A site made mostly of β-strands poses two chemical problems for a binder: exposed backbone groups need precisely placed hydrogen-bond partners, and the nonpolar and charged side chains between them need suitable neighbours. Here the target is an SHSP domain-containing protein from Acidianus, and the binder is a nanobody.

Target sequence: MPAFRDLYDLVKKMMEEEEKEFKKMEEEIKKEFNEPLYTYYETDKEIYYIVDVPHLESQTLYIKMENNKLELSCKDKYGKCYHLELPVNNVEKYDVDVVRNKGFIKIILKKKSA

Starting nanobody: EVQLLESGGGEVQPGGSLRLSCAASGFTFSSSDMSWYRQAPGKQREWVSTINPNNIKIYAESVKGRFTISRDNAKNTLYLQMSSLRAEDTAVYYCAKSGRGDYVDLIEDDLYWGQGTLVTVKP

Predicted structure:
């Protein structure tokens, strides 16, 4: 059996290698994502993004809003991956609602009062 | 251990309202995506709504304008306010938590489920 120090060093090296592999995987995944078509319009109270994702797989939708952007990722039923980043100035000014069906995702940025 | 306990179900007339609650424990509630699902008799469980840690609320089109998802991080509680209820809303409603909290997992294989609360909309 290896000494405790040798096992500790092995586990630590494996963890460092796993982190490097994870970062490489993230870069490859970003290259394989498709940017969906979308339309944009704005009213006095709301900003709308209507994002076209034919055959959207409903349980794959991921949306995050931080760092002055809105990030969207999802898949369709055929495994095609979509990714969209939209600049959003002052993210704290908005509440976000999303509505989706089989073919599109409607993102509603609701302007907060005052 | 992740624990999810739904409550607030019951019988209601068409057009009525109910508020469902889900008490959560065993994980960091404030950093987790939380969802409602429902399963009608003889049908597959279907997604209803999700709320993420940044208070982004996602709805199925079938419930938009009628249901409102919310969370109270101080109470570790997820809510679903249902209004304008219809017969097709009759189902067991389940609270669900994603097994991952980093928002990079596009597959929901690791969802944790409560035992459900029954909502019956009278014909």
């Amino acid at each position: 059996m290896p000494a405790f120090r040798d096992l500790y060093d092995l586990v630590k090296k494996m963890m460092e290698e796993e982190e490097k592999e994870f970062k490489k995987m993230e870069e490859e995944i970003k290259k394989e994502f498709n940017e969906p078509l979308y339309t944009y319009y704005e009213t006095d109270k709301e900003i709308y993004y209507i994002v076209d994702v034919p055959h959207l797989e409903s349980q794959t939708l991921y949306i995050k809003m931080e760092n002055n952007k809105l990030e969207l990722s999802c898949k369709d039923k055929y495994g095609k991956c979509y990714h969209l980043e939209l600049p959003v100035n002052n993210v704290e000014k908005y509440d976000v609602d999303v509505v989706r069906n089989k073919g599109f995702i409607k993102i509603i940025l609701k302007k907060k009062s005052a | 251990e992740v624990q999810l306990l739904e409550s607030g179900g019951g019988e209601v007339q068409p057009g009525g309202s109910l508020r469902l609650s889900c008490a959560a424990s065993g994980f960091t509630f404030s950093s987790s995506d939380m969802s409602w699902y429902r399963q009608a008799p003889g049908k597959q469980r279907e997604w209803v709504s999700t709320i993420n840690p940044n208070n982004i609320k996602i709805y199925a089109e079938s419930v938009k304008g009628r249901f409102t998802i919310s969370r109270d991080n101080a109470k570790n509680t997820l809510y679903l306010q249902m209004s304008s209820l219809r017969a097709e809303d009759t189902a067991v409603y389940y609270c669900a938590k994603s097994g991952r909290g980093d928002y990079v997992d596009l597959i929901e294989d690791d969802l944790y489920w409560g035992q459900g609360t029954l909502v019956t909309v009278k014909p």

All structures and outcomes are computed rather than measured, with each mutation judged by how a structure predictor rates the interface. Numbering is sequential along each chain, without an antibody scheme.

At the start, the binder's CDR2 residues K57 and Y59 pair their backbones with target V96, V98 and R100. Binder I56 and I58 add nonpolar contact, while framework W47 and E61 meet the target around R100.

## Design 1: K57Y

K57Y, in CDR2, scores below the starting design. The lysine bonds through its backbone to target V96 and V98, whereas the tyrosine variant cannot be placed reliably. Tyrosine has the same backbone groups, so these contacts do not explain the drop.

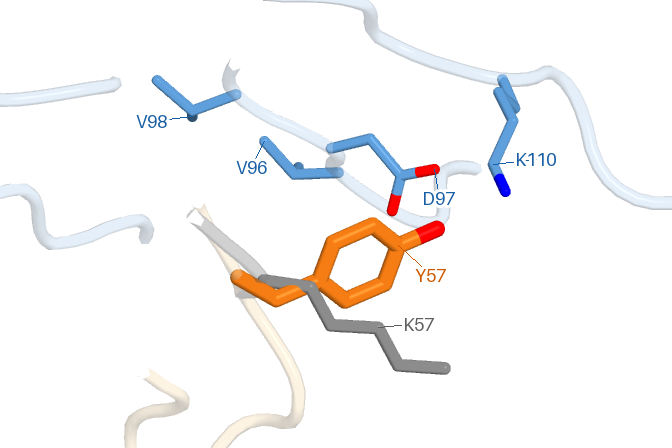
K57Y overlaid on the earlier pose, with the old side chain gray, the new one orange and target V96, D97, V98 and K110 blue. These views use one predicted model apiece and draw its polar contacts as dashes; only those that persist from model to model count as bonds in the text.

## Design 2: I107P

With I107P in CDR3, the design scores above the start and becomes the best so far. Isoleucine only grazes target K75; proline has no consistent partner, and the binder shifts position. Proline's restricted backbone may favor a useful loop shape.

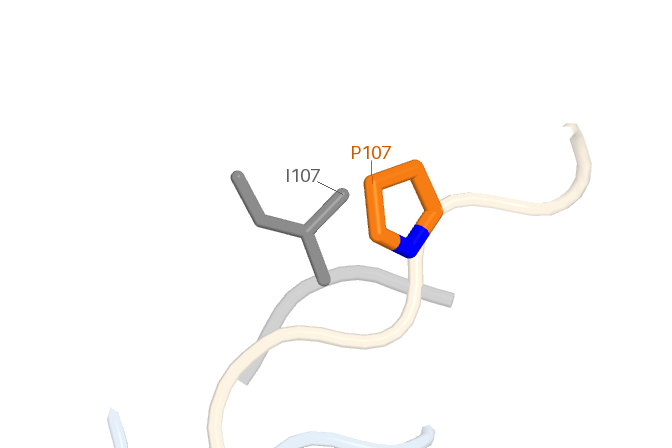
I107P, with the old binder overlaid on the new pose and no target residue near enough to draw.

## Design 3: G101P

Adding G101P lifts the score far above the best design so far, and the mutation is kept. Glycine has no stable contact, and proline only brushes target Y62. Next door, however, binder D102 gains a hydrogen bond to target Y62, backbone pairing with I63 and contact with K64. Binder N52 and I56 lose their hold on target I63, and I56 also leaves target K64. Replacing flexible glycine probably steadies CDR3 against this strand.

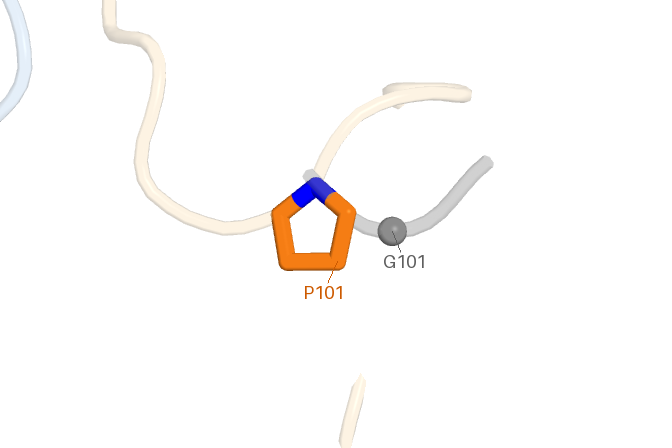
G101P, with the old binder overlaid on the new pose and no target residue within drawing range.

## Design 4: N54D

N54D, in CDR2, scores far below the best design so far. Asparagine lightly touches target M65, and with aspartate the binder's placement becomes uncertain. Aspartate is similar in size, so the added charge or lost amide donor may be responsible.

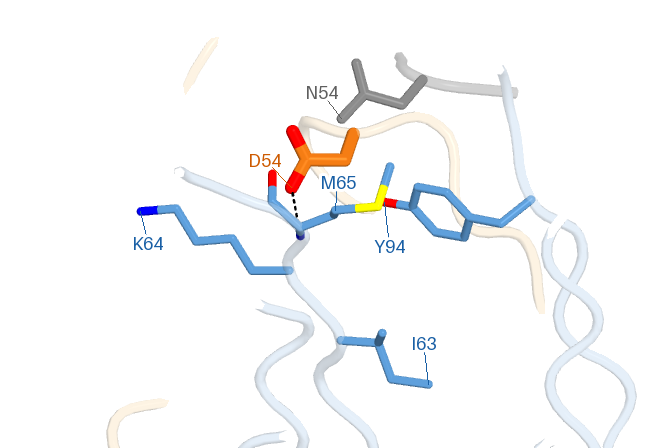
N54D beside target I63, K64, M65 and Y94.

## Design 5: V104Y

The CDR3 mutation V104Y lands far below the best design so far. Valine pairs with the backbone of target L61 and rests against L61 and I63. Tyrosine keeps the pairing and the I63 contact, adding a hydrogen bond to the I63 backbone, but no longer nestles against L61. Binder D102 also loses its bond to target Y62, and binder D105 leaves target Q59. The larger ring seems to disturb the surrounding loop.

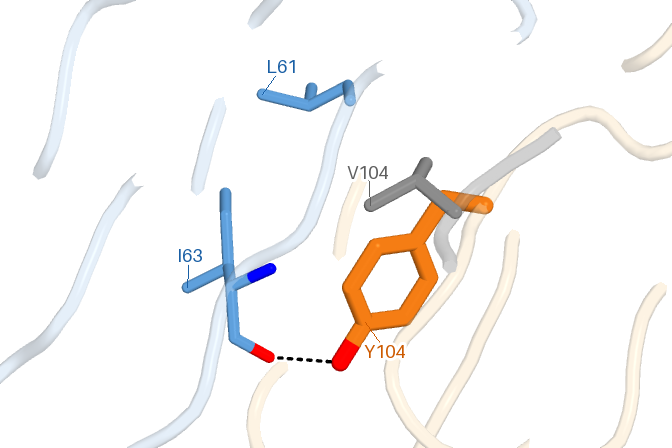
V104Y with target L61 and I63.

## Design 6: D102Y and Y103H

Together, D102Y and Y103H score above the best design so far, and both are carried forward. Binder Y102 loses aspartate's hydrogen bond to target Y62 but still lies against target Y62 and K64 and pairs with I63. Binder H103 retains contact with Y62, giving up tyrosine's contact with target T60 and its bonds to A3 and D6.

Elsewhere, binder N52 and I56 regain target I63, I56 leaves target M65, and binder D105 trades contact with target Q59 for R100. Both loops may fit better, though neither mutation can be credited alone.

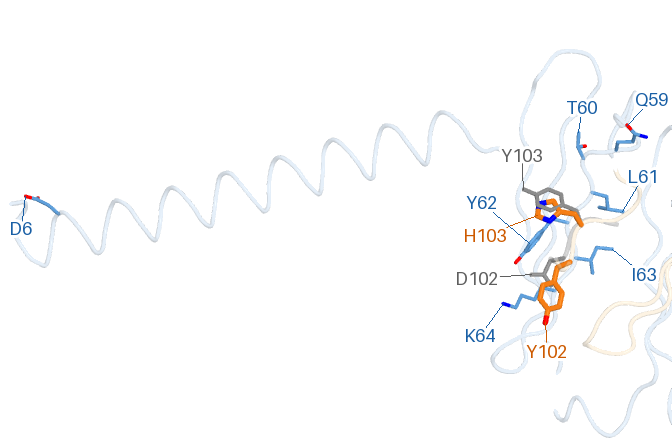
D102Y and Y103H with target D6 and Q59 through K64.

## Design 7: D105W

D105W puts the score far below the best design so far. This CDR3 aspartate forms a salt bridge with target R100, and the tryptophan variant has no dependable predicted position. Both lost charge pairing and added bulk could contribute.

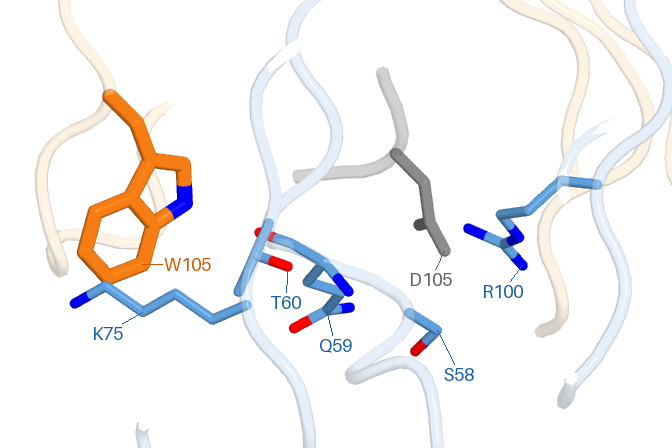
D105W overlaid on the earlier pose, near target S58, Q59, T60, K75 and R100.

## Design 8: Y102V

The design carrying Y102V scores far below the best so far. Tyrosine lies against target Y62 and K64 while pairing with I63; with valine, the complex is poorly defined. A short, branched, nonpolar side chain may suit these partly polar neighbours badly.

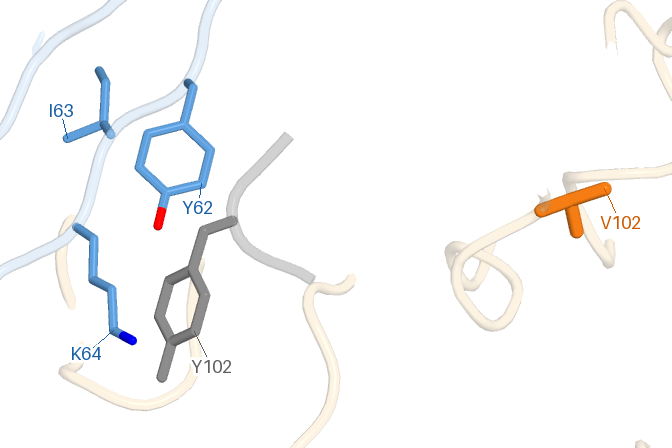
Y102V overlaid on the earlier pose, beside target Y62, I63 and K64.

## Design 9: N54I and K57I

N54I and K57I, both in CDR2, jointly score far below the best design so far. Binder N54 by now hydrogen-bonds to the backbone of target M65, while binder K57 pairs with target V96 and V98. The variant finds no reliable placement. Isoleucine's side chain cannot replace asparagine's bond, but either mutation could cause the drop.

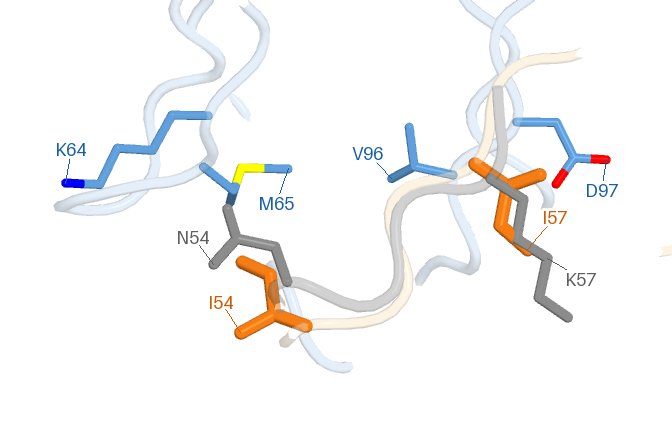
N54I and K57I overlaid on the earlier pose, with target K64, M65, V96 and D97.

## Design 10: I56N and H103W

Combining I56N in CDR2 with H103W in CDR3 gives a score far below the best design so far. Binder I56 sits against target I63 and V96, and binder H103 against target Y62; the variant's contacts are uncertain. A polar amide plausibly fits badly between nonpolar side chains, although its effect cannot be separated from tryptophan's.

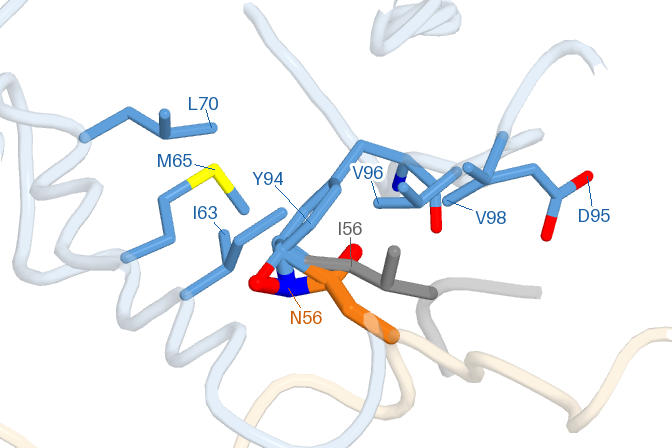
I56N among target I63, M65, L70, V96 and V98.

## Design 11: V104P

With V104P, the score falls far below the best design so far. Valine touches target L61 and pairs with its backbone, whereas the proline variant has no trustworthy arrangement. Proline lacks a backbone NH and restricts the chain, which probably disrupts that pairing.

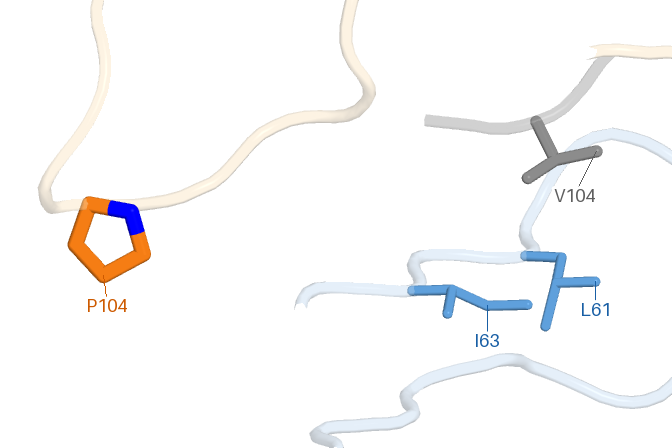
V104P overlaid on the earlier pose, next to target L61 and I63.

## Design 12: K57Q

K57Q scores far below the best design so far. Lysine's backbone pairing with target V96 and V98 gives way to an uncertain complex. Every replacement tried here removes a positive charge, which may matter, but no modelled salt bridge supports that explanation.

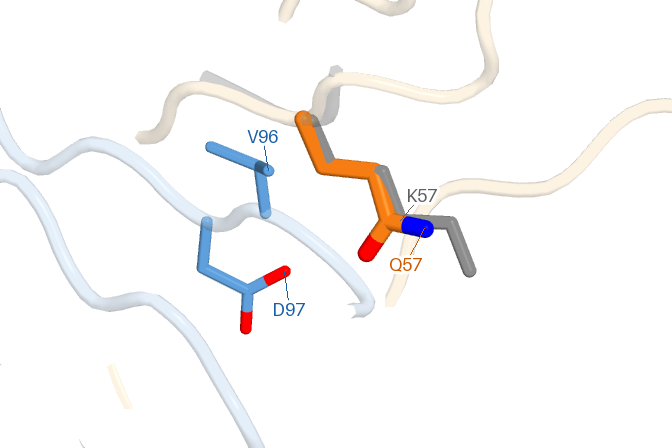
K57Q overlaid on the earlier pose, beside target V96 and D97.

## Design 13: Y102R

Y102R leaves the design scoring far below the best so far. Arginine hydrogen-bonds to target Y62 but loses tyrosine's close fit and its pairing with target I63, and brings a positive charge near target K64. The binder shifts: its I56 gains target K64, its N54 no longer rests on target M65, and its V104 releases target L61. Charge repulsion is a plausible trigger.

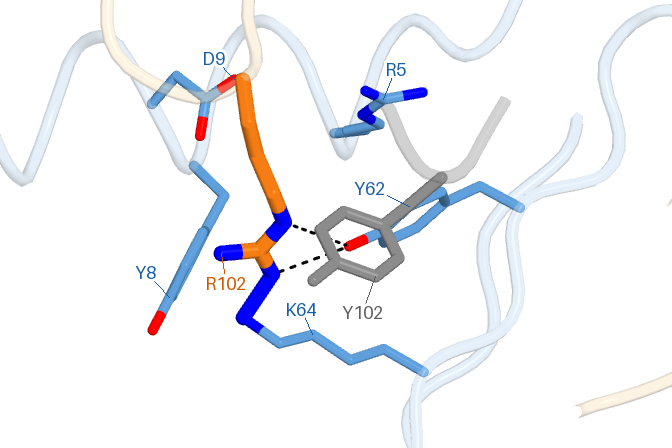
Y102R, with the old binder overlaid on the new pose, near target R5, Y8, D9, Y62 and K64.

## Design 14: Y102F

For Y102F, the score is far below the best design so far. Phenylalanine keeps the ring that meets target Y62 and K64, yet the binder cannot be positioned with confidence. Tyrosine and the earlier aspartate both carry side-chain oxygen, which may suit this spot. The hydroxyl has no modelled hydrogen bond, however, so the contacts leave the loss unexplained.

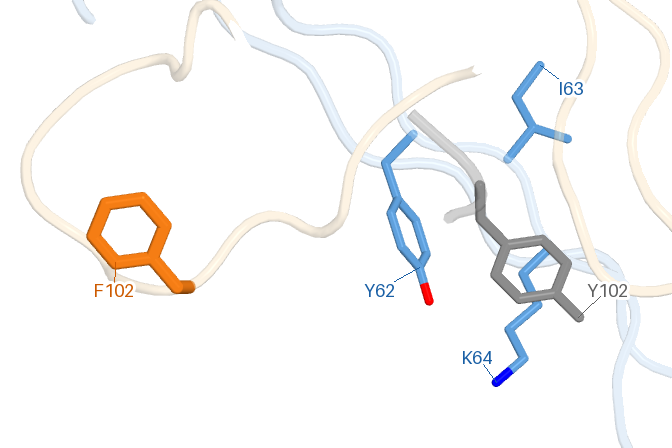
Y102F overlaid on the earlier pose, with target Y62, I63 and K64.

## Design 15: D105L

The D105L design scores far below the best so far. Leucine gives up the contact and salt bridge with target R100 and settles against target F33. Since tryptophan also fares poorly, aspartate's charge appears more useful here than nonpolar surface.

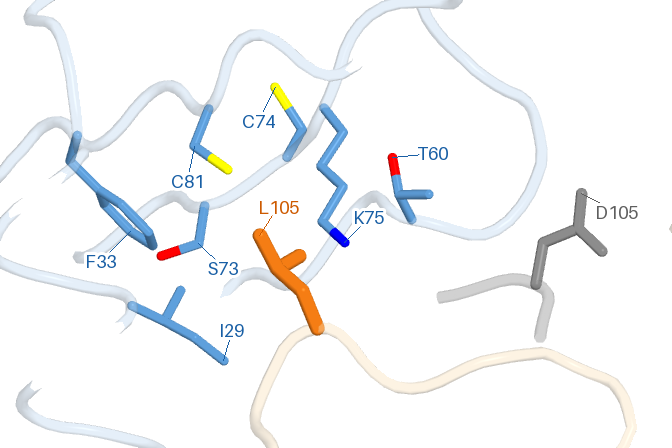
D105L, with the old binder overlaid on the new pose, near target I29, F33, T60 and K75.

## Design 16: H103V

H103V scores about level with the best design so far, and histidine stays. Histidine leans on target Y62, while valine only skims Q59, L61 and Y62. A ring therefore seems dispensable at this position.

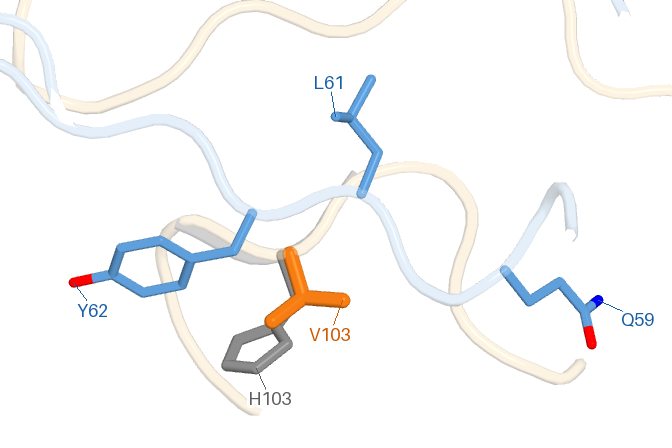
H103V with target Q59, L61 and Y62.

## What the predictions favor

Design 6 is the best overall. It carries G101P, D102Y, Y103H and I107P, scores far above the start and has a confidently predicted interface.

Final nanobody: EVQLLESGGGEVQPGGSLRLSCAASGFTFSSSDMSWYRQAPGKQREWVSTINPNNIKIYAESVKGRFTISRDNAKNTLYLQMSSLRAEDTAVYYCAKSGRPYHVDLPEDDLYWGQGTLVTVKP

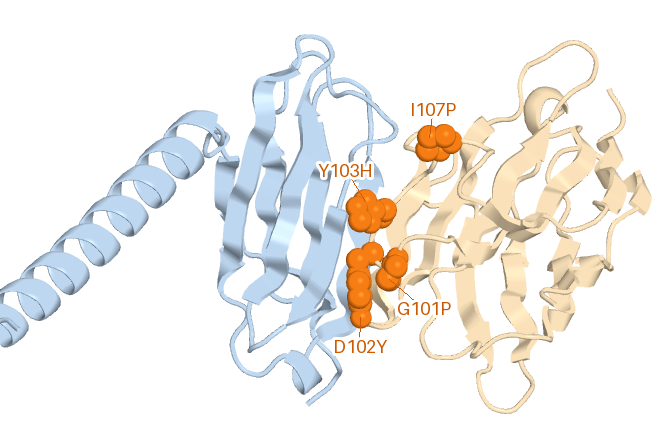
The final complex, with the target pale blue, the binder pale orange and side chains that differ from the start as orange spheres.

The predictions favor backbone pairing along two stretches of the target. Binder K57, Y59 and E61 pair with target V96, V98 and R100, while binder Y102 and V104 pair with target I63 and L61. Nonpolar binder I56 and I58 cover target I63, V96 and V98, and binder N52 and N54 supply hydrogen bonds to the target backbone. Salt bridges join binder D105 to target R100 and binder K64 to target D97.

Among the binder side chains tried, the predictions prefer a neutral amide at 54, lysine at 57, tyrosine at 102 (introduced with H103), compact valine at 104 and an acid at 105. Position 103 accepts histidine or valine. Proline is favored at 101 and 107, where it probably shapes CDR3, but disfavored at 104, where the backbone pairs. Other changes to avoid, as they are expected to weaken binding, are a positive or wholly nonpolar side chain at 102, a bulky ring at 104 and a hydrophobic replacement at 105.